The target is a small heat shock protein (SHSP) domain-containing protein from a Thermoproteota archaeon.

Target sequence: MSIDRIWREIWTFISFRPGGIEPLHEVEVGRDNVRITVDLPGVRKEDVKLEISEIAVRLEAVCSIAGEGICYKKEIELPVEVDPSGAKARLRGGVLEIVIPIKGRKFHSVKVE

The binder is an antibody Fv with a heavy chain (HC) and a light chain (LC).

Starting design: VH: EVQLQQSGAELVKPGASVKLSCTASGFPFPIPYMHWVKQRPEKGLEWIGRIHTVVGYIKYDPKFQDKATITADTSSNTAYLQLSSLTSEDTAVYYCAGAKNFAFAYWGQGTTLTVSS VL: DIQMTQSPASLSASVGETVTITCRASGNVYNYLAWYQQKQGKSPQLLVYNANNLADGVPSRFSGSGSGTQYSLKINSLQPEDFGSYYCQHSASAIRTFGGGTKLEIK

Backbone model:
């Protein structure tokens, strides 16, 4: 698919969807973690705003194709309650990967006094 | 277009159990969350709980945790609400609802349950 | 648990009037707030999602607004088909909660 075709698809989507493009994503529920991947081509990690609650992930991103405005916007409802304080995110090759611990499935060592 | 079809009206005696069904059709992808809602005229709408139809995670409102059991069969796109130890307070219309954008975008037609001695 | 306080419980208005229904949440719901219309004998129908987005097919005389703990549904220029019950509902936590409802009647 040519760059021209990609540009036309992005601009057409923006024209019909206020608040930016909804990117493709996948959600995988493991034993201890939820793993989320989001396709964010043309986005730098410093241009990503990522907020996580116990039940939701909010994502906004600007991209060089659309300039300084919001290019992508996504809100994802999580299938299980998670612990946002343990979340880790990495943007690599145009894909944002988010890994979030499931609430109540971590064991912590406790010192006996 | 997503359509939710619920099972027919039920007339049951106190102390019995009943299992209501909700079958989804016409959607371009599975509805991941199915919710159940109770309505008595004097109480408005009450959320009972939800199930994630793929992973099977269930959450109940604590008020219904000892009354309701939610299950799903992904092969038939059907969710179930089982109500136990029925009393007159369980007389209501019960709705299933499918979520989109954190809101109930799709509603079944409702199932009327009458609990009468 | 986040509780929703909806007001007024009932409201009488004439066709052509503008009305506002409000919901207050006991904690921040982060715009995960929906409004539903229910006509007598029918299932609820989604009007507004995420506080201020109109659902498909909903007339533009309906609008939602608010943030944090305070949310409103405004109905401009009431039509005969707008009379019925209205409910707010939050999806900010795993347990959802509806407001108590507002019955909108013809004056």
């Amino acid at each position: 698919m040519s760059i021209d075709r990609i540009w036309r698809e992005i601009w057409t989507f923006i024209s019909f969807r206020p608040g930016g493009i909804e990117p493709l994503h996948e959600v995988e529920v493991g034993r201890d973690n939820v793993r989320i991947t989001v396709d964010l081509p043309g986005v730098r990690k410093e241009d990503v705003k990522l907020e996580i609650s116990e039940i939701a992930v909010r994502l906004e991103a600007v991209c060089s194709i659309a300039g300084e405005g919001i290019c992508y916007k996504k809100e994802i409802e999580l299938p299980v309650e998670v612990d946002p304080s343990g979340a880790k995110a990495r943007l690599r090759g145009g894909v944002l990967e988010i890994v979030i611990p499931i609430k109540g499935r971590k064991f912590h060592s406790v010192k006996v006094e | 277009e997503v359509q939710l079809q619920q099972s027919g009206a039920e007339l049951v005696k106190p102390g019995a159990s009943v299992k209501l069904s909700c079958t989804a059709s016409g959607f371009p992808f599975p509805i991941p969350y199915m919710h159940w809602v109770k309505q008595r005229p004097e109480k408005g709408l009450e959320w009972i709980g939800r199930i994630h139809t793929v992973v099977g995670y269930i959450k109940y409102d604590p008020k219904f945790q000892d009354k309701a059991t939610i299950t799903a069969d992904t092969s038939s796109n059907t969710a179930y609400l089982q109500l136990s130890s029925l009393t007159s307070e369980d007389t209501a219309v019960y709705y299933c609802a499918g979520a989109k954008n954190f809101a109930f975008a799709y509603w079944g037609q409702g199932t009327t349950l009458t609990v009468s001695s | 648990d986040i509780q929703m306080t909806q007001s007024p419980a009932s409201l009488s208005a004439s066709v052509g009037e503008t009305v506002t229904i409000t919901c207050r949440a006991s904690g921040n719901v982060y715009n995960y707030l929906a409004w539903y219309q229910q006509k007598q004998g029918k299932s609820p129908q989604l009007l507004v999602y995420n506080a201020n987005n109109l659902a498909d097919g909903v007339p533009s005389r309906f609008s939602g607004s608010g943030s944090g703990t305070q949310y409103s549904l405004k109905i401009n220029s009431l039509q005969p088909e707008d009379f019925g019950s209205y409910y707010c509902q939050h999806s900010a936590s795993a347990i959802r909660t509806f407001g108590g409802g507002t019955k909108l009647e013809i004056k």

The site centers on a target strand, E75 to E77, and the loop that follows it, L78 to E81, with I55, A56 and R58 alongside. It mixes charged side chains with nonpolar patches. Binder residues are marked HC or LC and numbered sequentially along each chain, while unmarked residues are the target's.

Every structure and outcome here is computed by a predictive model, not measured. Each trial is compared with the parent, the best design up to that point.

Problem: What does LC Y30→I + LC R96→Y do to the starting design?

Solution: Predicted binding is weaker, and the parent stays. In the parent, the backbone of LC Y30 in CDR-L1 hydrogen-bonds to R58, and LC R96 in CDR-L3 forms a salt bridge with E77. The variant cannot be placed reliably on the target. Tyrosine has no positive charge to offer E77, a plausible cost, though either mutation could be responsible.

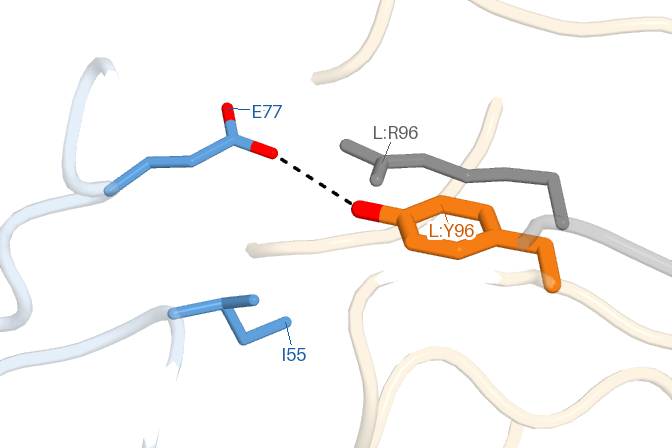
LC R96→Y near I55 and E77, with the old side chain gray, the new one orange and target residues blue. Only one of the repeated predictions is pictured each time, with dashes for its possible hydrogen bonds; the text counts only contacts that most of the models share.

Problem: How does HC Y57→F + LC Y32→F + LC A94→F compare?

Solution: It scores below the parent and yields no dependable model of the complex. HC Y57 in CDR-H2 normally rests on P79 and V80 and hydrogen-bonds to E81. LC Y32 lies against A56, R58 and E75 and hydrogen-bonds to R58, while LC A94 meets E81. Losing the tyrosine hydroxyls or adding bulk beside E81 might each matter.

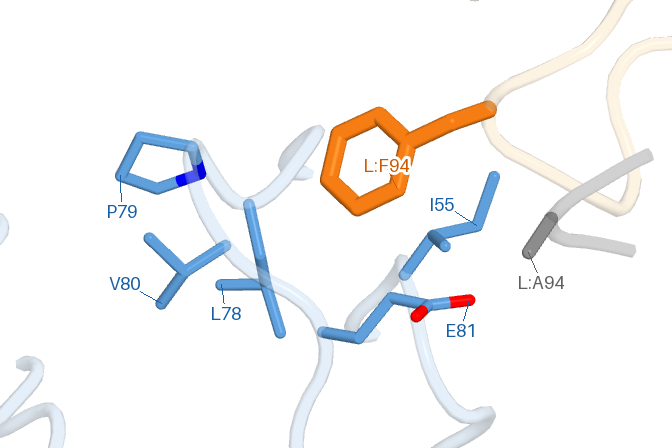
LC A94→F beside I55 and the loop from L78 to E81.

Problem: What follows from HC Y33→R + LC S93→F?

Solution: The pair is predicted to be deleterious, with the binder's position left uncertain. The parent's HC Y33, in CDR-H1, sits on E77 and P79 and hydrogen-bonds to the backbone of E77 and L78. LC S93 only grazes I55. Arginine may be a poor substitute for a flat ring against proline, or phenylalanine may be too large at the edge.

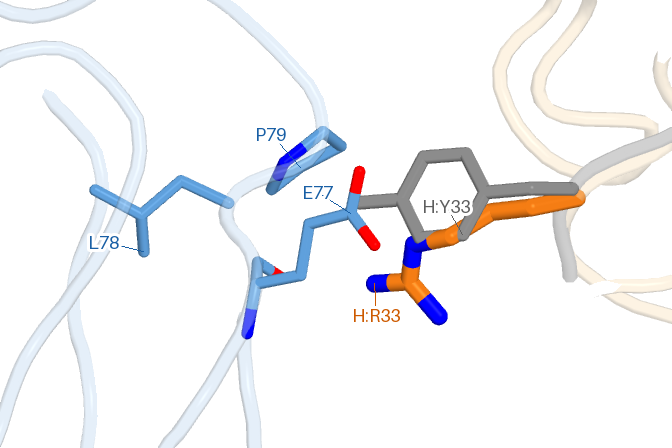
HC Y33→R near E77, L78 and P79, with the variant overlaid on the parent's pose.

Problem: What about HC Y33→F + LC S93→A?

Solution: Predicted binding is much stronger, and this design becomes the parent. HC F33 gives up the backbone hydrogen bonds but keeps its ring against E77 and P79. LC A93 brushes I55 as serine did, and HC K59 gains packing against E81. The ring seems to matter more than the hydroxyl at HC 33, although the two mutations share the credit.

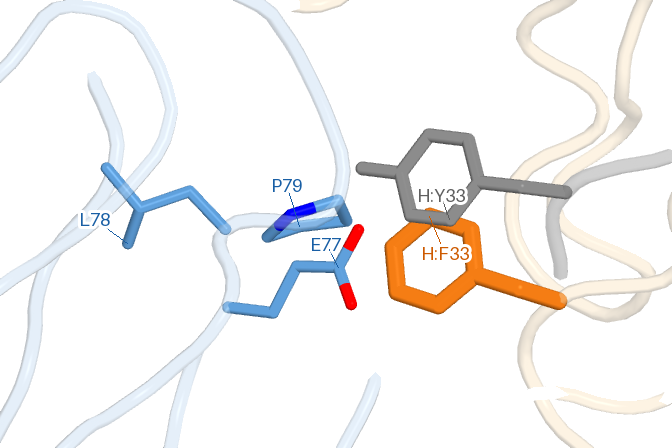
HC Y33→F with E77, L78 and P79.

Problem: How does HC P32→N + HC V54→G + LC Y32→F fare?

Solution: It scores above the parent, so all three mutations are carried forward. HC 32 has no stable target contact before or after. HC V54 in CDR-H2 leaned on W7, which glycine hardly reaches. LC F32 loses the hydrogen bond to R58 but still lies against R58 and E75, and HC Y57 gains packing on E81. These contacts do not clearly explain the gain, though glycine and the loss of proline may let the HC loops settle differently.

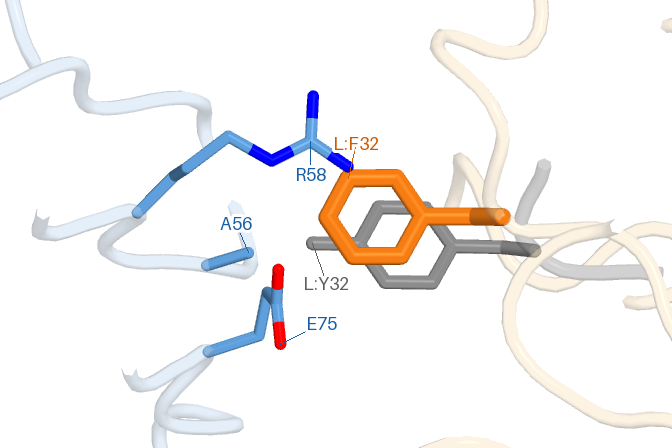
LC Y32→F with A56, R58 and E75.

Problem: What is the effect of HC G54→L + HC F102→Y + LC A92→L?

Solution: Predicted binding is much weaker, and no trustworthy arrangement emerges. HC F102 in CDR-H3 normally nestles against A56, E75, I76 and E77, while HC G54 skims W7 and LC A92 skims I55. Every mutation adds size, so crowding is a possible cause.

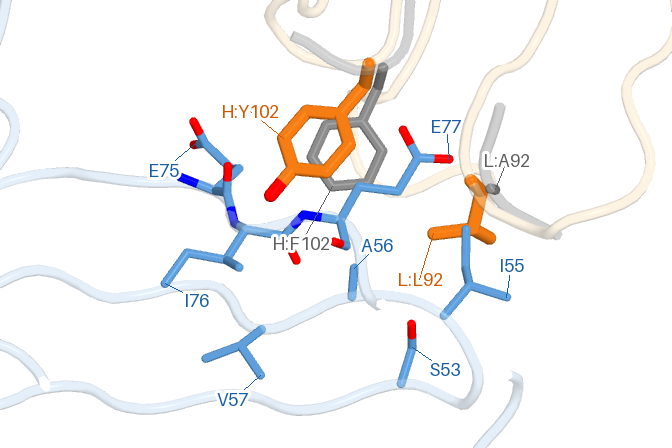
HC F102→Y + LC A92→L near I55, A56 and E75 to E77, overlaid on the parent's pose.

Problem: Where does HC V55→G + HC F102→W + LC Y30→I rank?

Solution: It scores far below the parent. HC W102 keeps A56, I76 and E77, reaches I55 and hydrogen-bonds to E75. However, HC G55 loses valine's contacts with W7 and V29, and LC I30 loses the backbone hydrogen bond to R58. HC Y57 shifts from E81 toward V29 and P79, HC H52 leaves W7, and LC F32 leaves E75. Tryptophan's new contacts apparently cannot offset this wider disturbance.

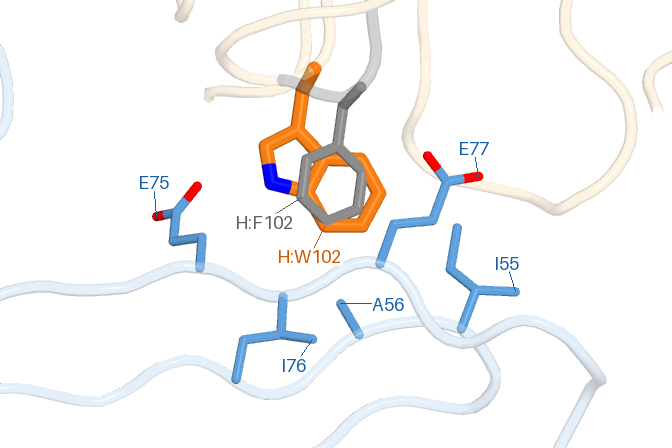
HC F102→W with I55, A56 and E75 to E77.

Problem: What happens with HC G54→A + LC A94→V?

Solution: These mutations are predicted to be deleterious together. HC A54 remains at the fringe of W7, and LC V94 meets E81 as alanine did, but HC Y57 no longer packs against E81. The added bulk gains nothing visible and may nudge that neighboring contact out of place.

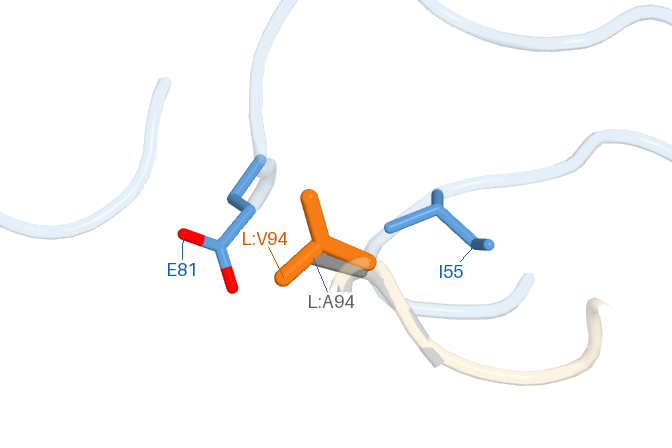
LC A94→V beside I55 and E81.

Problem: What comes of LC Y30→N + LC N53→Y + LC A93→S?

Solution: The combination is predicted to be beneficial and becomes the parent. LC N53 in CDR-L2 had no lasting target contact. LC Y53 packs against R17 and P18 and hydrogen-bonds to both R17 and the P18 backbone. LC N30 preserves the backbone bond to R58, and the restored LC S93 still only grazes I55. The tyrosine, offering a flat surface and a polar tip, is the likeliest contributor, but it is not tested alone.

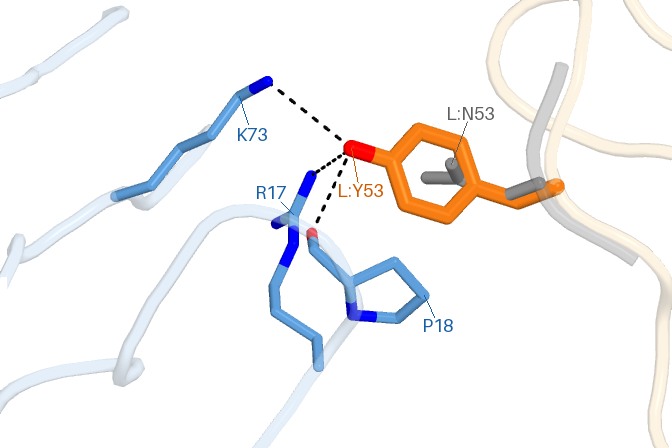
LC N53→Y with R17, P18 and K73.

Problem: How does the design respond to HC N32→H + LC S91→F?

Solution: Predicted binding is weaker. In the current parent, HC N32 hydrogen-bonds to E9. Histidine keeps that bond and adds packing on W7 and E9, while LC F91 in CDR-L3 has only the marginal contact with I55 that serine had. The contacts leave the decline unexplained.

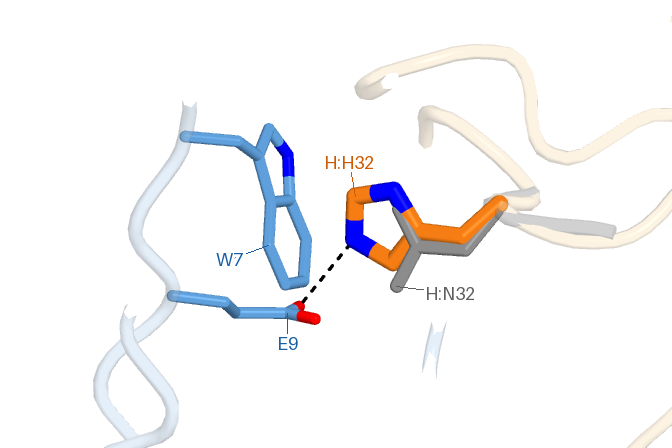
HC N32→H with W7 and E9.

Problem: What does HC G54→R + LC A94→Y bring?

Solution: The variant scores far below the parent. HC R54 makes fuller contact with W7, LC Y94 stays on E81, and LC N50 gains a hydrogen bond to E75. Meanwhile HC V55 loses V29, and LC Y53 picks up K73 but drops its hydrogen bonds to R17 and P18. The larger side chains may shift the whole Fv, spoiling contacts far from either mutation.

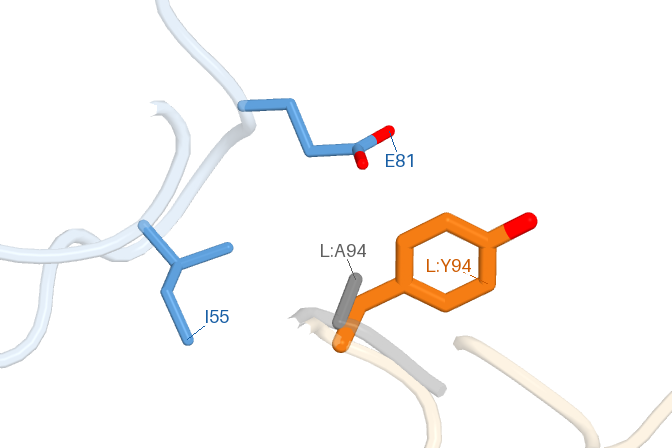
LC A94→Y beside I55 and E81.

Problem: How does LC N50→R + LC Y53→F perform?

Solution: This CDR-L2 pair is predicted to be deleterious. LC N50 scarcely reached E75, whereas arginine forms a salt bridge with it but also comes close to the positive R17. LC F53 keeps its packing on P18 and loses R17 and the hydrogen bonds. Elsewhere, the backbones of HC G54 and HC V55 bond to R5, and HC Y57 meets M1. Charge repulsion and the missing hydroxyl may outweigh these additions.

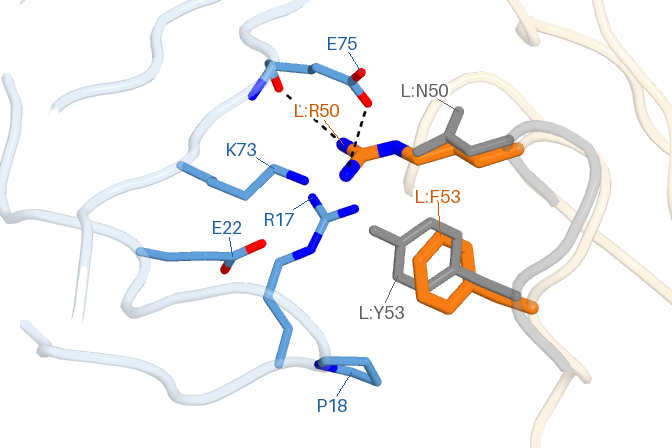
LC N50→R + LC Y53→F among R17, P18, E22, K73 and E75.

Problem: What is the result of HC R50→Y + HC H52→M?

Solution: Predicted binding is much weaker, with no settled placement on the target. In the parent's CDR-H2, HC R50 forms a salt bridge with E77, and HC H52 lies against W7 and P79. As in the LC R96→Y trial, an arginine partner of E77 is removed, suggesting that this glutamate favors positive neighbors. Losing the histidine ring could also contribute.

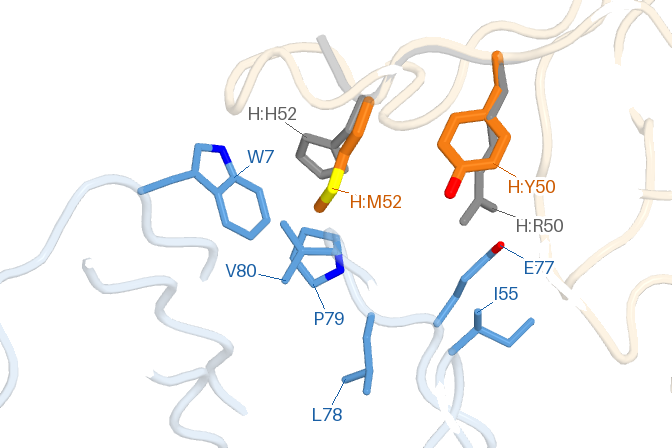
HC R50→Y + HC H52→M near W7, E77 and P79, overlaid on the parent's pose.

Problem: What about HC G54→Y + HC F102→N + LC N30→Y?

Solution: The set is predicted to be strongly deleterious, and the modelled complex is unreliable. LC Y30 made the same backbone bond to R58 in earlier parents, so suspicion falls on the HC mutations. Tyrosine may crowd the spot beside W7, and asparagine probably cannot replace phenylalanine's broad contact with A56 and E75 to E77.

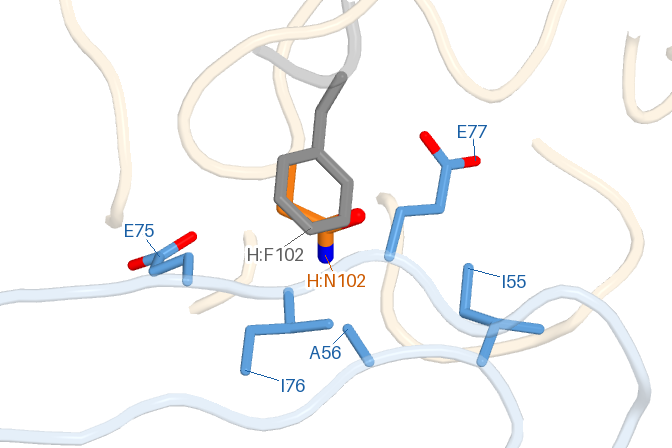
HC F102→N with I55, A56 and E75 to E77.

Problem: How does HC F102→Q + LC S91→T + LC S93→N turn out?

Solution: It falls far below the parent in score and finds no convincing position on the target. The two serines had only glancing contact with I55, whereas HC F102 lay along A56 and the central strand. Trading that ring for a flexible polar chain is the likelier cost, though the CDR-L3 mutations cannot be excluded.

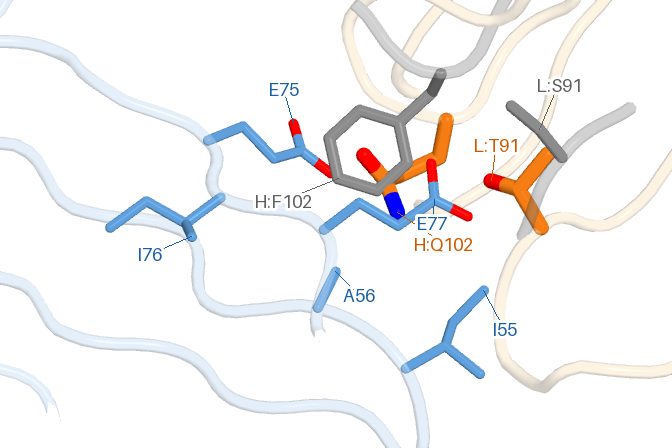
HC F102→Q + LC S91→T near I55, A56 and E75 to E77.

Problem: What does LC N31→S + LC A94→Y change?

Solution: Predicted binding is weaker. LC 31 in CDR-L1 stays at the margin of R58, and LC Y94 adds I55 to alanine's contact with E81. No lost contact accounts for the result, but every trial enlarging LC A94 has scored below its parent, hinting that a small residue fits better.

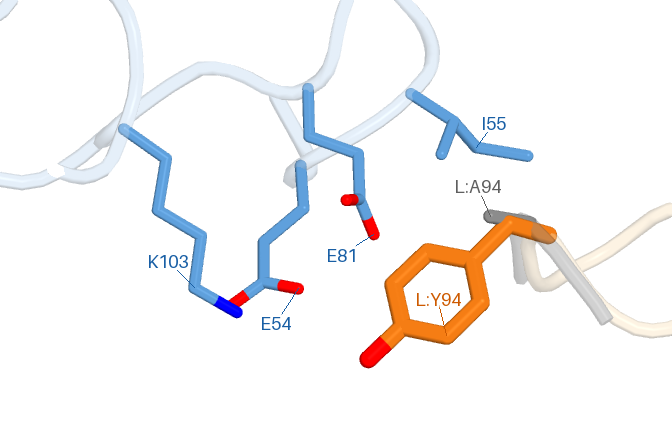
LC A94→Y with E54, I55, E81 and K103.

Problem: Where does HC G54→N + HC F102→Y land?

Solution: It scores far below the parent, and its placement is too uncertain to show new contacts. Tyrosine adds only a hydroxyl to the ring lying on A56 and E75 to E77, but there may be no room for it. Asparagine may instead restrict the loop beside W7. Both HC F102→Y trials also replace HC G54, so the effects cannot be separated.

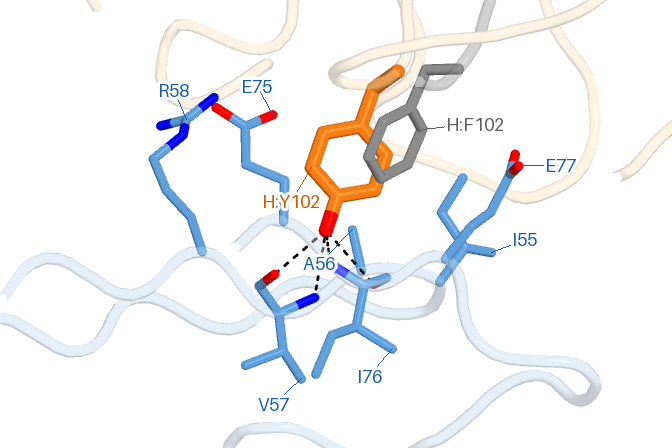
HC F102→Y with I55 to R58 and E75 to E77.

The best design overall comes from the ninth trial. It differs from the start by HC P32→N + HC Y33→F + HC V54→G + LC Y30→N + LC Y32→F + LC N53→Y. Its predicted binding is much stronger than the starting design's, and its interface is modelled with confidence.

Final design: VH: EVQLQQSGAELVKPGASVKLSCTASGFPFPINFMHWVKQRPEKGLEWIGRIHTGVGYIKYDPKFQDKATITADTSSNTAYLQLSSLTSEDTAVYYCAGAKNFAFAYWGQGTTLTVSS VL: DIQMTQSPASLSASVGETVTITCRASGNVNNFLAWYQQKQGKSPQLLVYNANYLADGVPSRFSGSGSGTQYSLKINSLQPEDFGSYYCQHSASAIRTFGGGTKLEIK

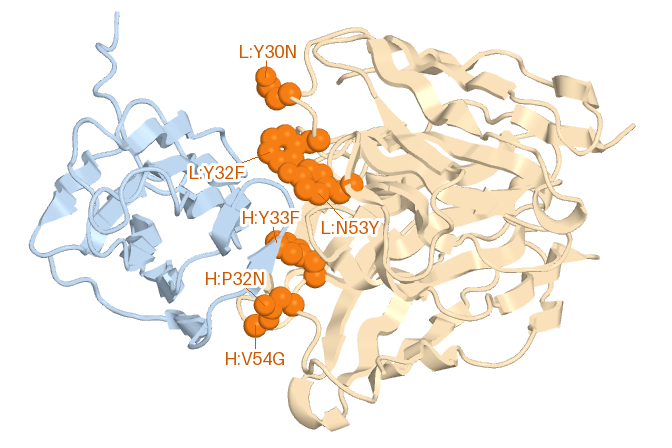
The whole final complex, with the target pale blue, the binder pale orange and side chains that differ from the start as orange spheres.

What does this target want from a binder? The predictions favor rings laid over the central strand and loop: HC F33 on E77, L78 and P79, HC F102 on A56 and E75 to E77, and LC F32 on R58 and E75. They also favor positive partners for the glutamates, with HC R50 and LC R96 at E77 and HC K59 at E81, where HC Y57 adds packing and a hydrogen bond.

Around that core, the favored design puts a tyrosine at LC 53 against R17 and P18, and uses HC H52 and HC V55 to cover W7, P79 and V29. HC N32 hydrogen-bonds to E9, and the LC N30 backbone to R58. Small residues appear to suit HC 54 and LC 91 to 94.

The predictions disfavor designs that remove an arginine from E77, replace HC F102, enlarge HC G54 or LC A94, or bring a positive charge near R17. Each of these lessons is an inference from mutations made in combination, and several trials show that extra contacts alone need not strengthen predicted binding.